Side-chain swaps in a minibinder against lipoprotein signal peptidase

One aspartate stands out in the site on lipoprotein signal peptidase from Eubacteriales, a negative charge bordering a largely hydrophobic helical surface. The starting 78-residue minibinder reached it from both of its helices, with a glutamine and a lysine. All structures and binding effects described here were predicted by computation, and none was measured.

Target sequence: MKSRLYPAVAAVICGMDLYLKSRVEKCVKPGEEKKLSGTPFSIRKVYNRGVAYNLLQDQPKTMRMLTTSAVAAVVVYDFILLHQKGRHLLKLGMMCMTGGALSNFVDRVRHGKVVDYIGIRTHWEKFSSITYNVGDFAIFAGAVMTVLSEFFQNKN

Starting binder: MSARAKQMIITFILVLAVILLFQGGSSSDYDSDDDDDDDELYRKYARNKAEFTLPFAIIIAILGLAALKKEEEEEEEE

The two are predicted to dock like this:
């Protein structure tokens, strides 16, 4: 039953992020920021139409092909990985990344942009100016888990 | 090259692709010339996010290469 749990992790992350994006679209105005009492978090609405770096910004057709291909490759990899025995941390990390990637992919396909809505108050003003979504956090956490699994599970 | 090493390479390529392609950066082509303050704020958000995404991806890549090197050394000792 563990193998059914892993796809559920990806589905829950993707579904939750898409749901929150939908609520933010309906309930939050651009420029508005709602601080969450008792936490360093705030809710605001920022549209992210770009990708990391300027490498492919002049080639939107190529970029769409790359993101679609990457999603396909990750899904095929996940199918193969989930049939392998053990490797629990790797599976969990990849499911988190898949869930986050799918959520952001769906936003980009449907709207041409990704909704970011979580601000974090920190000591670093530059970091505090950045807005995230749940999918971003899932990708970040998933990447760390995946690397740790390969680095520390080589003995198995 | 072992099957495990091949899978590790594929895994890290996919991880880096996801980080770079899906966590977003500043390639917005929003075409507005009527409000410089709004444009500057939008560019600031996009640039700052990319500035944290790149170092993270580099760290992940370095750690991935270290793990692969460790795996290859263990296989050669057999």
């Amino acid at each position: 039953m563990k193998s059914r749990l892993y796809p559920a992790v990806a589905a829950v992350i993707c579904g939750m992020d898409l749901y929150l994006k939908s609520r933010v679209e309906k309930c939050v105005k651009p420029g508005e920021e709602k601080k969450l009492s008792g936490t360093p978090f705030s809710i605001r609405k920022v549209y992210n139409r770009g990708v990391a770096y300027n490498l492919l910004q002049d080639q939107p057709k190529t970029m769409r092909m790359l993101t679609t291909s990457a999603v396909a490759a990750v899904v095929v990899y996940d199918f193969i990985l989930l049939h392998q025995k053990g490797r629990h941390l790797l599976k969990l990390g990849m499911m988190c990344m898949t869930g986050g990637a799918l959520s952001n992919f769906v936003d980009r396909v449907r709207h041409g942009k990704v909704v970011d809505y979580i601000g974090i108050r920190t000591h670093w003003e530059k970091f505090s100016s950045i807005t995230y979504n749940v999918g971003d956090f899932a990708i970040f956490a998933g990447a760390v888990m995946t690397v740790l699994s390969e680095f520390f599970q080589n003995k198995n | 090259m072992s099957a495990r090493a091949k899978q590790m390479i594929i895994t890290f390529i996919l991880v880096l692709a996801v980080i770079l392609l899906f966590q977003g950066g500043s390639s917005s082509d929003y075409d507005s010339d009527d409000d410089d303050d709004d444009d500057e704020l939008y560019r600031k958000y996009a640039r700052n996010k990319a500035e944290f995404t790149l170092p993270f991806a580099i760290i992940i890549a370095i750690l991935g290469l270290a793990a692969l090197k460790k795996e290859e050394e263990e296989e050669e000792e057999e």

Each variant was made from, and compared with, the working design, meaning the best one so far. Swaps always refer to the binder, and target residues are identified as such.

1. F56R replaced a helix 2 phenylalanine that lay against target F140, A143 and V144. Under this swap, the predicted affinity moved downward, and the starting binder was kept. The arginine reached only F140, and binder I60 lost contact with target A143. A flexible, charged side chain probably covered this nonpolar patch less well than a ring.

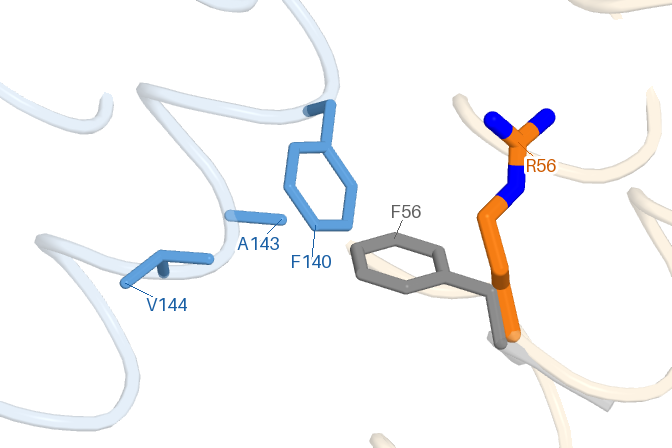
F56R is shown beside target F140, A143 and V144, with the old side chain gray, the new one orange and target residues blue. Each close-up shows one of several predicted models, with close polar atoms joined by dashes; the description keeps to bonds found in a majority of the models.

2. In L20N+G25A+F52L+A67V, L20 had grazed target V51 and A52, and G25 had shared a backbone hydrogen bond with V51. In helix 2, F52 had rested on target F127 and I130, and A67 on F151. According to the prediction, this variant bound worse than the working design, and it was dropped. L52 and V67 kept their partners, but N20 made no steady contact and A25 lost the backbone bond. These losses may have contributed, though neither was isolated.

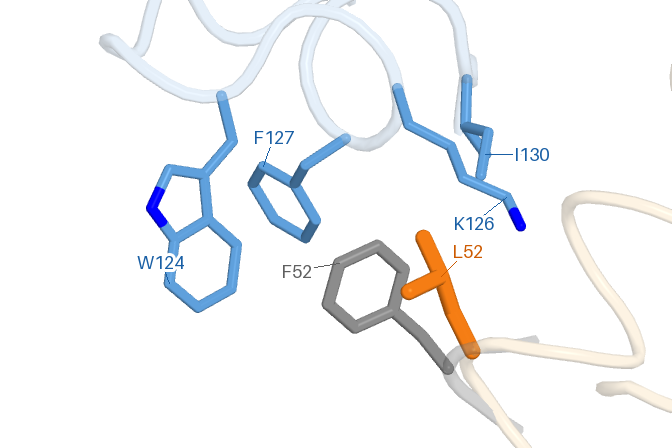
F52L is shown with target W124, K126, F127 and I130.

3. M8I exchanged a helix 1 methionine lying against target E150. The swap likely made the binder neither tighter nor looser, and it was not adopted. Isoleucine only brushed E150, and binder R4 lost its salt bridge to that glutamate, suggesting that these contacts mattered little.

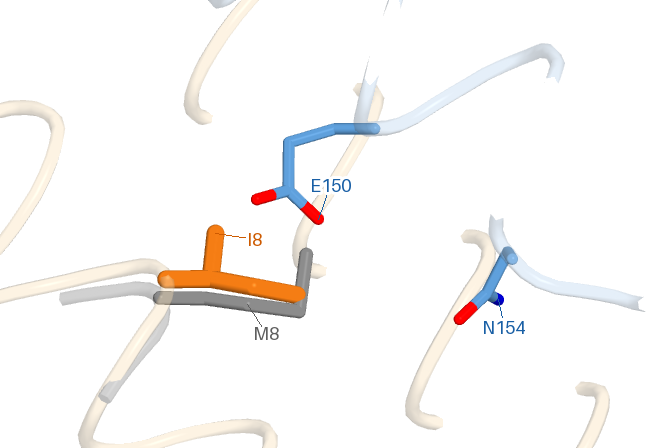
M8I is shown with target E150 and N154.

4. Q23T+G25P+S26G+E78Q centered on the end of helix 1 and the following loop. Q23 had touched target I139 and hydrogen-bonded to the D136 backbone, G25 had bonded to target V51, and S26 had skimmed V51, N54 and Q57. E78 had no steady partner. Under these swaps, the predicted affinity moved upward, and the variant became the working design. T23 nestled against target D136, I139 and F140, while P25 met G50, A52 and Y53. The backbones of binder G24 and G26 bonded to target N48, and Q78 stayed free. Rigid proline beside flexible glycine may have shaped a better-fitting turn, but no single swap could be credited.

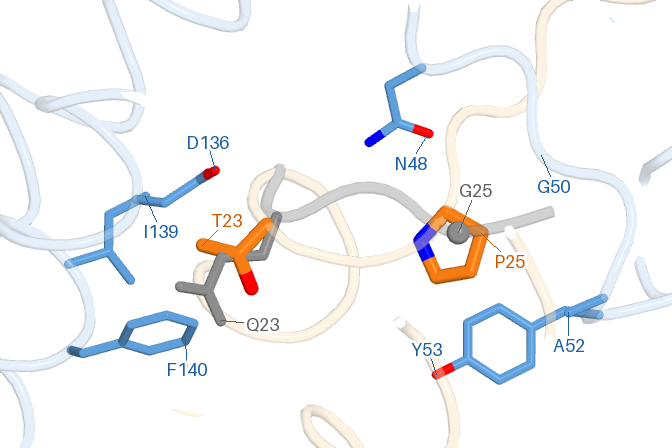
G25P and Q23T are shown with target N48, G50, A52, Y53, D136, I139 and F140.

5. L68I altered a helix 2 leucine with no steady target contact. The variant was predicted to bind no differently from the working design and was set aside. Isoleucine also stayed off the target, so a similar hydrophobic side chain presumably served equally well.

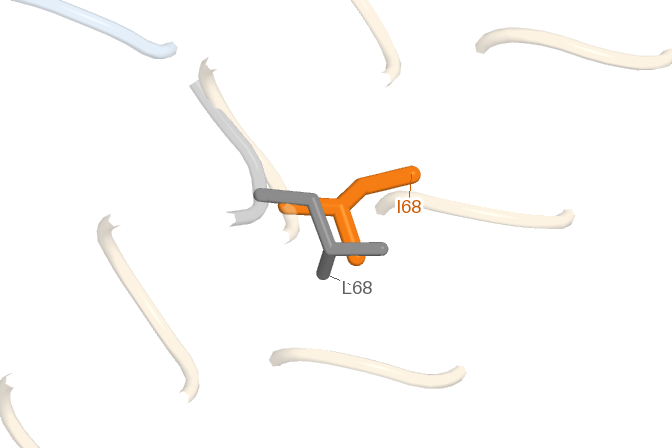
L68I is shown with no target residue close enough to be drawn.

6. R4V+V18N+E51H+K70V spanned both helices. R4 had sat near the like-charged target R87, and V18 against target M97 and I139. E51 had formed a salt bridge with target K126, and K70 had bonded to the target F151 backbone. These swaps likely made a far looser binder and were discarded. No reliable bound arrangement emerged, so new contacts could not be assigned. A polar asparagine in the hydrophobic seam was one plausible cause, and removal of the salt bridge another.

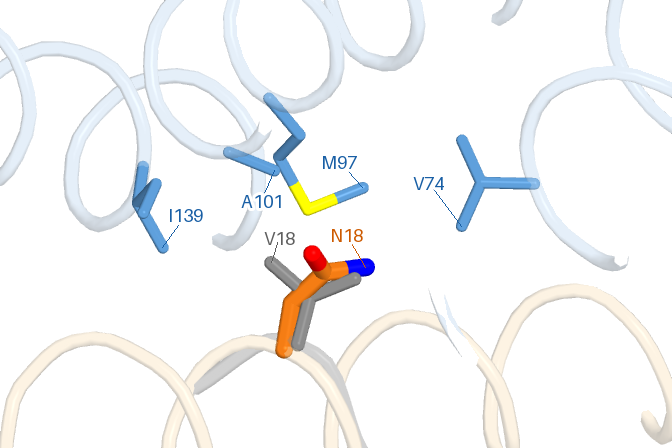
V18N is shown with target V74, M97, A101 and I139.

7. In M8Q+F22W+Y42R+L63M, M8 had touched target E150, and F22, near the end of helix 1, had sat among target T67, A70, V71, A101 and F105. Y42 had leaned on target Y47 and R49, and L63 on V147. Under this combination, the predicted affinity moved sharply downward, and the working design stood. Q8 gained a hydrogen bond to E150 and M63 kept V147, but R42 only grazed target V46. W22 lost A70, F105 and the backbone bond to target N104, while the adjoining loop shed contacts. Tryptophan may have been too bulky, although the loss of Y42 could also have been responsible.

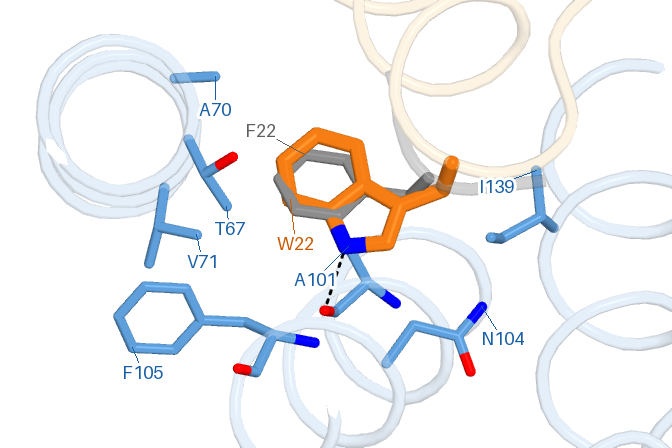
F22W is shown with target T67, A70, V71, A101, N104, F105 and I139.

8. S28L replaced a loop serine that lightly brushed target R49. According to the prediction, the variant bound about as well as the working design, and it was not retained. Leucine found no steady partner, so its added hydrophobic surface apparently went unused.

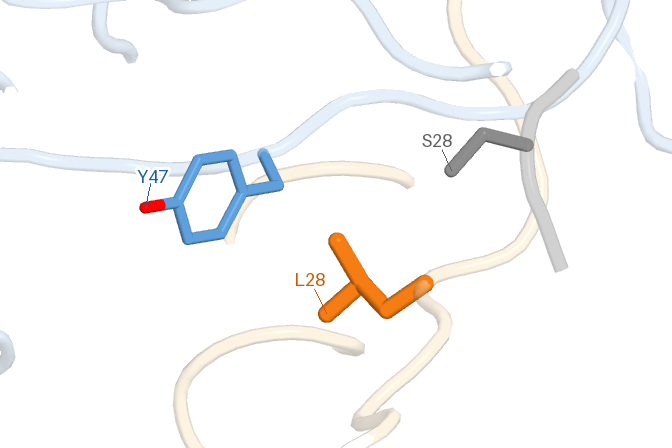
S28L is shown near target Y47, with the old binder laid onto the new pose.

9. G24I added a side chain to the first loop residue, whose backbone had bonded to target N48. The swap likely made the binder tighter, and it was carried forward. I24 both rested on target A52 and shared a backbone hydrogen bond with it. Binder T23 took over the bond to N48 and binder T53 reached target F140, although P25 left A52 and Y53. The branched side chain probably added nonpolar contact while restraining the loop.

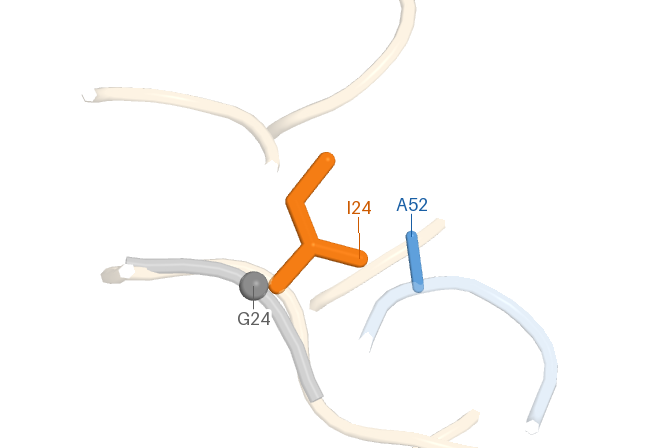
G24I is shown with target A52.

10. Y45F removed the hydroxyl from a helix 2 tyrosine that touched target V46 and T131 and hydrogen-bonded to target D116. Under Y45F, the predicted affinity moved downward, and tyrosine was kept. Phenylalanine retained only V46, and the bond from binder T23 to target N48 disappeared. The hydroxyl seemed to anchor the ring at this polar edge.

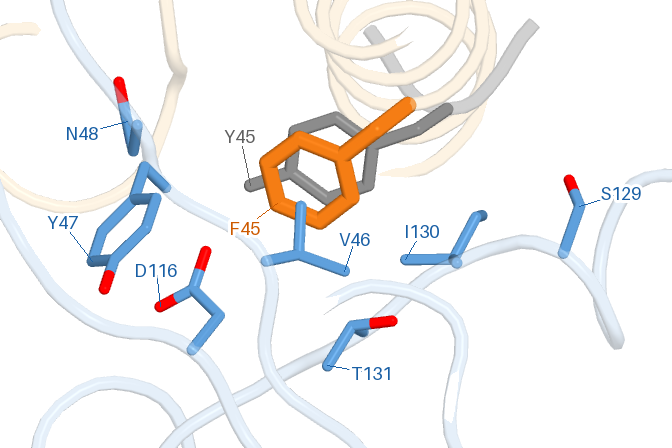
Y45F is shown with target V46, Y47, N48, D116, S129, I130 and T131.

11. T53S trimmed a methyl group from a helix 2 threonine resting on target F140. The variant was predicted to bind worse than the working design and was dropped. Serine hardly reached F140, binder L54 left target Y53, and binder T23 again lost its bond to target N48. The methyl probably filled a small gap beside the aromatic ring.

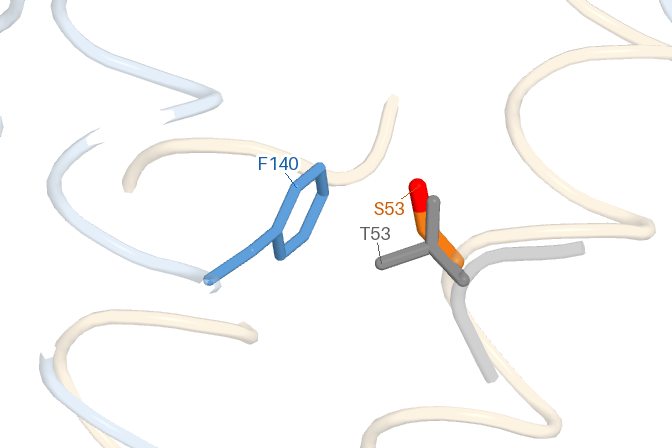
T53S is shown with target F140.

12. L68I was repeated in the design now carrying I24, where L68 still lacked a steady partner. It likely left the binder neither tighter nor looser, and leucine remained. As before, isoleucine made no lasting contact, consistent with a position outside the interface.

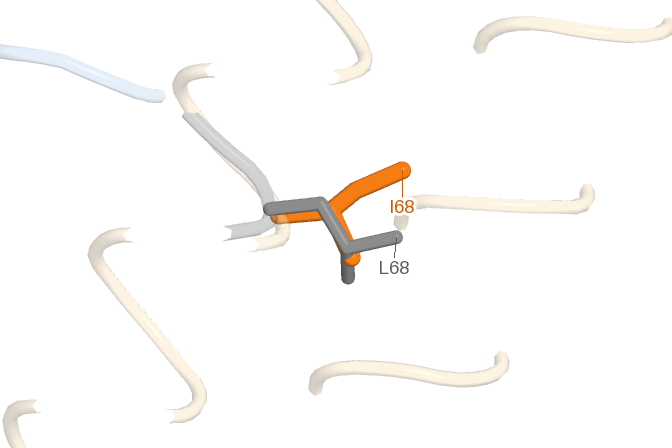
The repeated L68I is shown with no target residue near enough to appear.

13. R47K exchanged a helix 2 arginine that had no stable contact with the target. Under this swap, the predicted affinity did not move appreciably, and arginine was kept. The lysine came near the like-charged target K126, but any repulsion appeared minor, perhaps because both side chains could bend away.

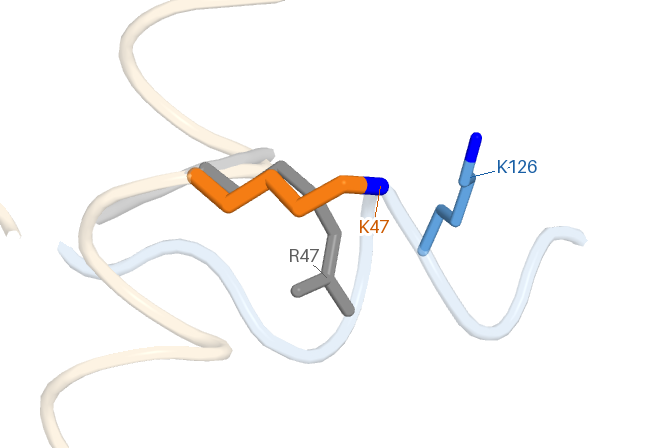
R47K is shown with target K126.

14. Y42F altered a helix 2 tyrosine that lay against target R49 and hydrogen-bonded to its backbone. According to the prediction, the variant bound worse than the working design, so it was not adopted. The ring shifted to target V46 and Y47, and binder T23 lost its bond to target N48. The hydroxyl had probably held the tyrosine against the target loop.

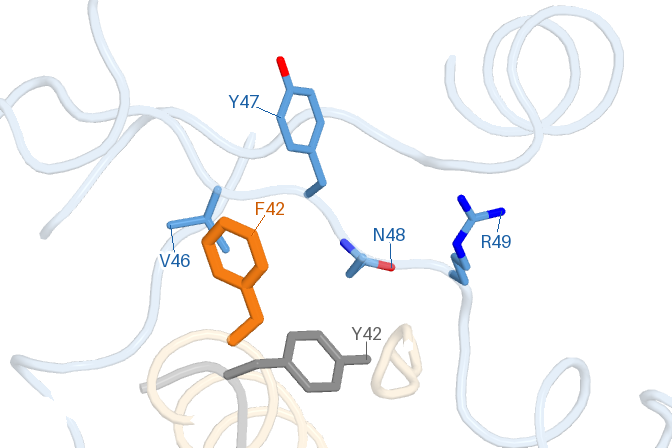
Y42F is shown with target V46, Y47, N48 and R49.

15. In L14I+S28L+Y30R+Y42R, L14 of helix 1 had contacted target A73, V74 and Y77. S28 had skimmed target R49 and N54, Y30 in the loop had rested on target Q57, and Y42 had held R49. The combination likely made a looser binder and was discarded. I14 kept only Y77, R30 merely brushed N54, and R42 brought its positive charge close to R49. L28 engaged N54 and binder D31 formed a salt bridge with R49, but the lost packing and charge repulsion may have outweighed these gains.

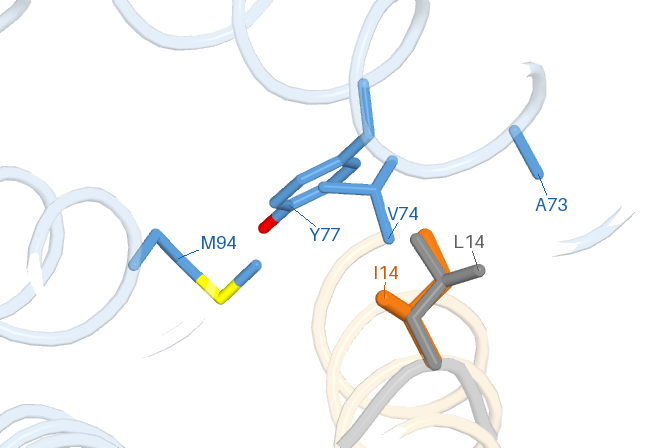
L14I is shown with target A73, V74, Y77 and M94.

16. K49R replaced the helix 2 lysine that formed salt bridges with target D116 and D136, lay along I130 and Y132, and bonded to the T131 backbone. Under K49R, the predicted affinity moved downward, and lysine stayed. Arginine kept all these contacts, so they did not explain the result. Its larger head group may have displaced neighbors, since binder T23 lost its bond to target N48 and binder L54 left target Y53.

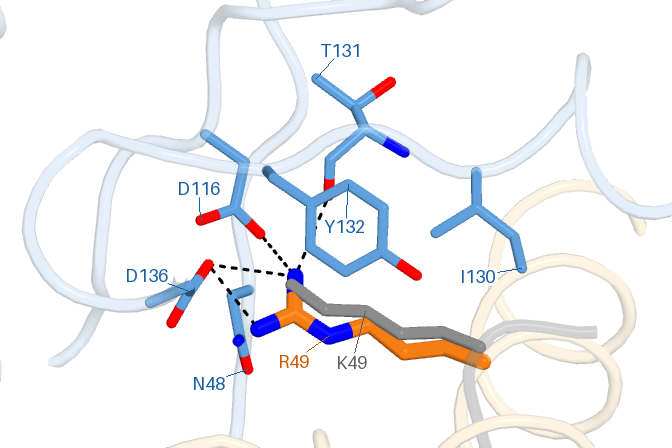
K49R is shown with target N48, D116, I130, T131, Y132 and D136.

17. In F22S+F56L+A66S+E71Y, F22 had occupied the pocket lined by target T67, V71, A101, N104 and F105, and F56 had covered target F140, A143 and V144. A66 had touched target F151, and E71 had grazed Q153. The variant was predicted to bind far worse than the working design and was dropped. S22 retained only the backbone bond to N104, and L56 had no steady contact, whereas S66 and Y71 kept the old partners. Removing the aromatic rings was the likeliest cause, though their shares could not be separated.

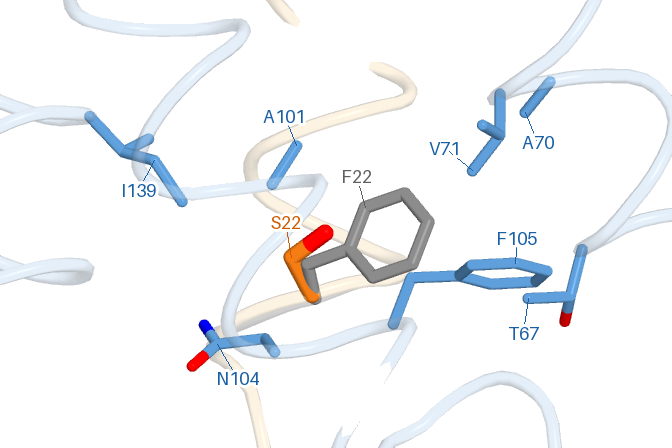
F22S is shown with target T67, A70, V71, A101, N104, F105 and I139.

18. In T23I+D31N+F56Y+K70E, T23 had bonded to target N48 and touched I139 and F140, while D31 had no steady partner. F56 had covered target F140, A143 and V144, and K70 had bonded to the target F151 backbone. These swaps likely made the binder neither tighter nor looser, and they were not retained. I23 preserved the threonine's contacts and added target D136, while Y56 kept its patch and bonded to the F140 backbone. N31 stayed free and E70 lost the bond to F151. A branched residue at 23 and a ring at 56 seemed sufficient, although gains and losses might have canceled.

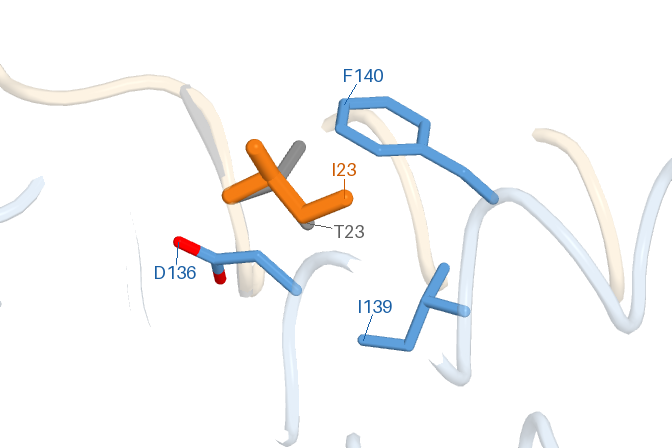
T23I is shown with target D136, I139 and F140.

The best design overall was variant 9, carrying Q23T+G24I+G25P+S26G+E78Q. It had a confidently modelled interface and was predicted to bind far better than the starting binder.

Final binder: MSARAKQMIITFILVLAVILLFTIPGSSDYDSDDDDDDDELYRKYARNKAEFTLPFAIIIAILGLAALKKEEEEEEEQ

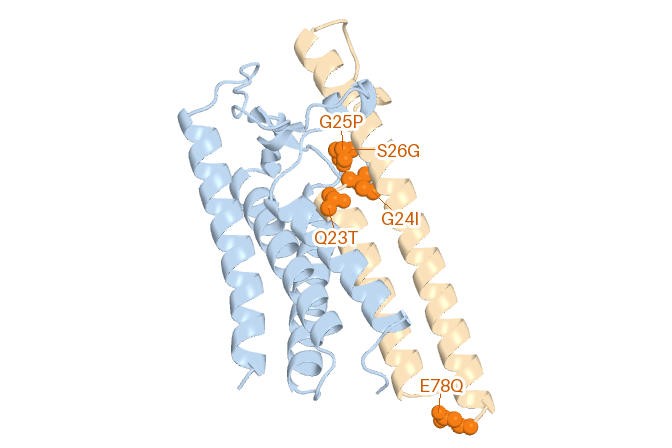
The final complex is shown with the target pale blue, the binder pale orange and the side chains that differ from the start as orange spheres.

Against this target, the predictions favored a nonpolar face along the target helices. Binder F56 covered target F140, A143 and V144, apparently needing an aromatic ring, and the methyl of binder T53 supported it. Binder L14, V18 and F22 carried the hydrophobic contacts of helix 1, although they were changed only alongside other swaps. In the turn, the predictions favored isoleucine at 24 against target A52, together with T23, P25 and G26 as a group.

At the polar edge, they favored lysine at 49 between target D116 and D136, and tyrosines at 42 and 45, bonding to the target R49 backbone and D116 respectively. Even conservative swaps at 42, 45, 49 and 53 lowered predicted affinity, each also breaking the bond from binder T23 to target N48. Positions 8, 28, 47 and 68 tolerated the swaps tried. The predictions argued against putting charge on the hydrophobic patch, removing either tyrosine hydroxyl or enlarging K49, and, less certainly, against resizing F22 or making V18 polar.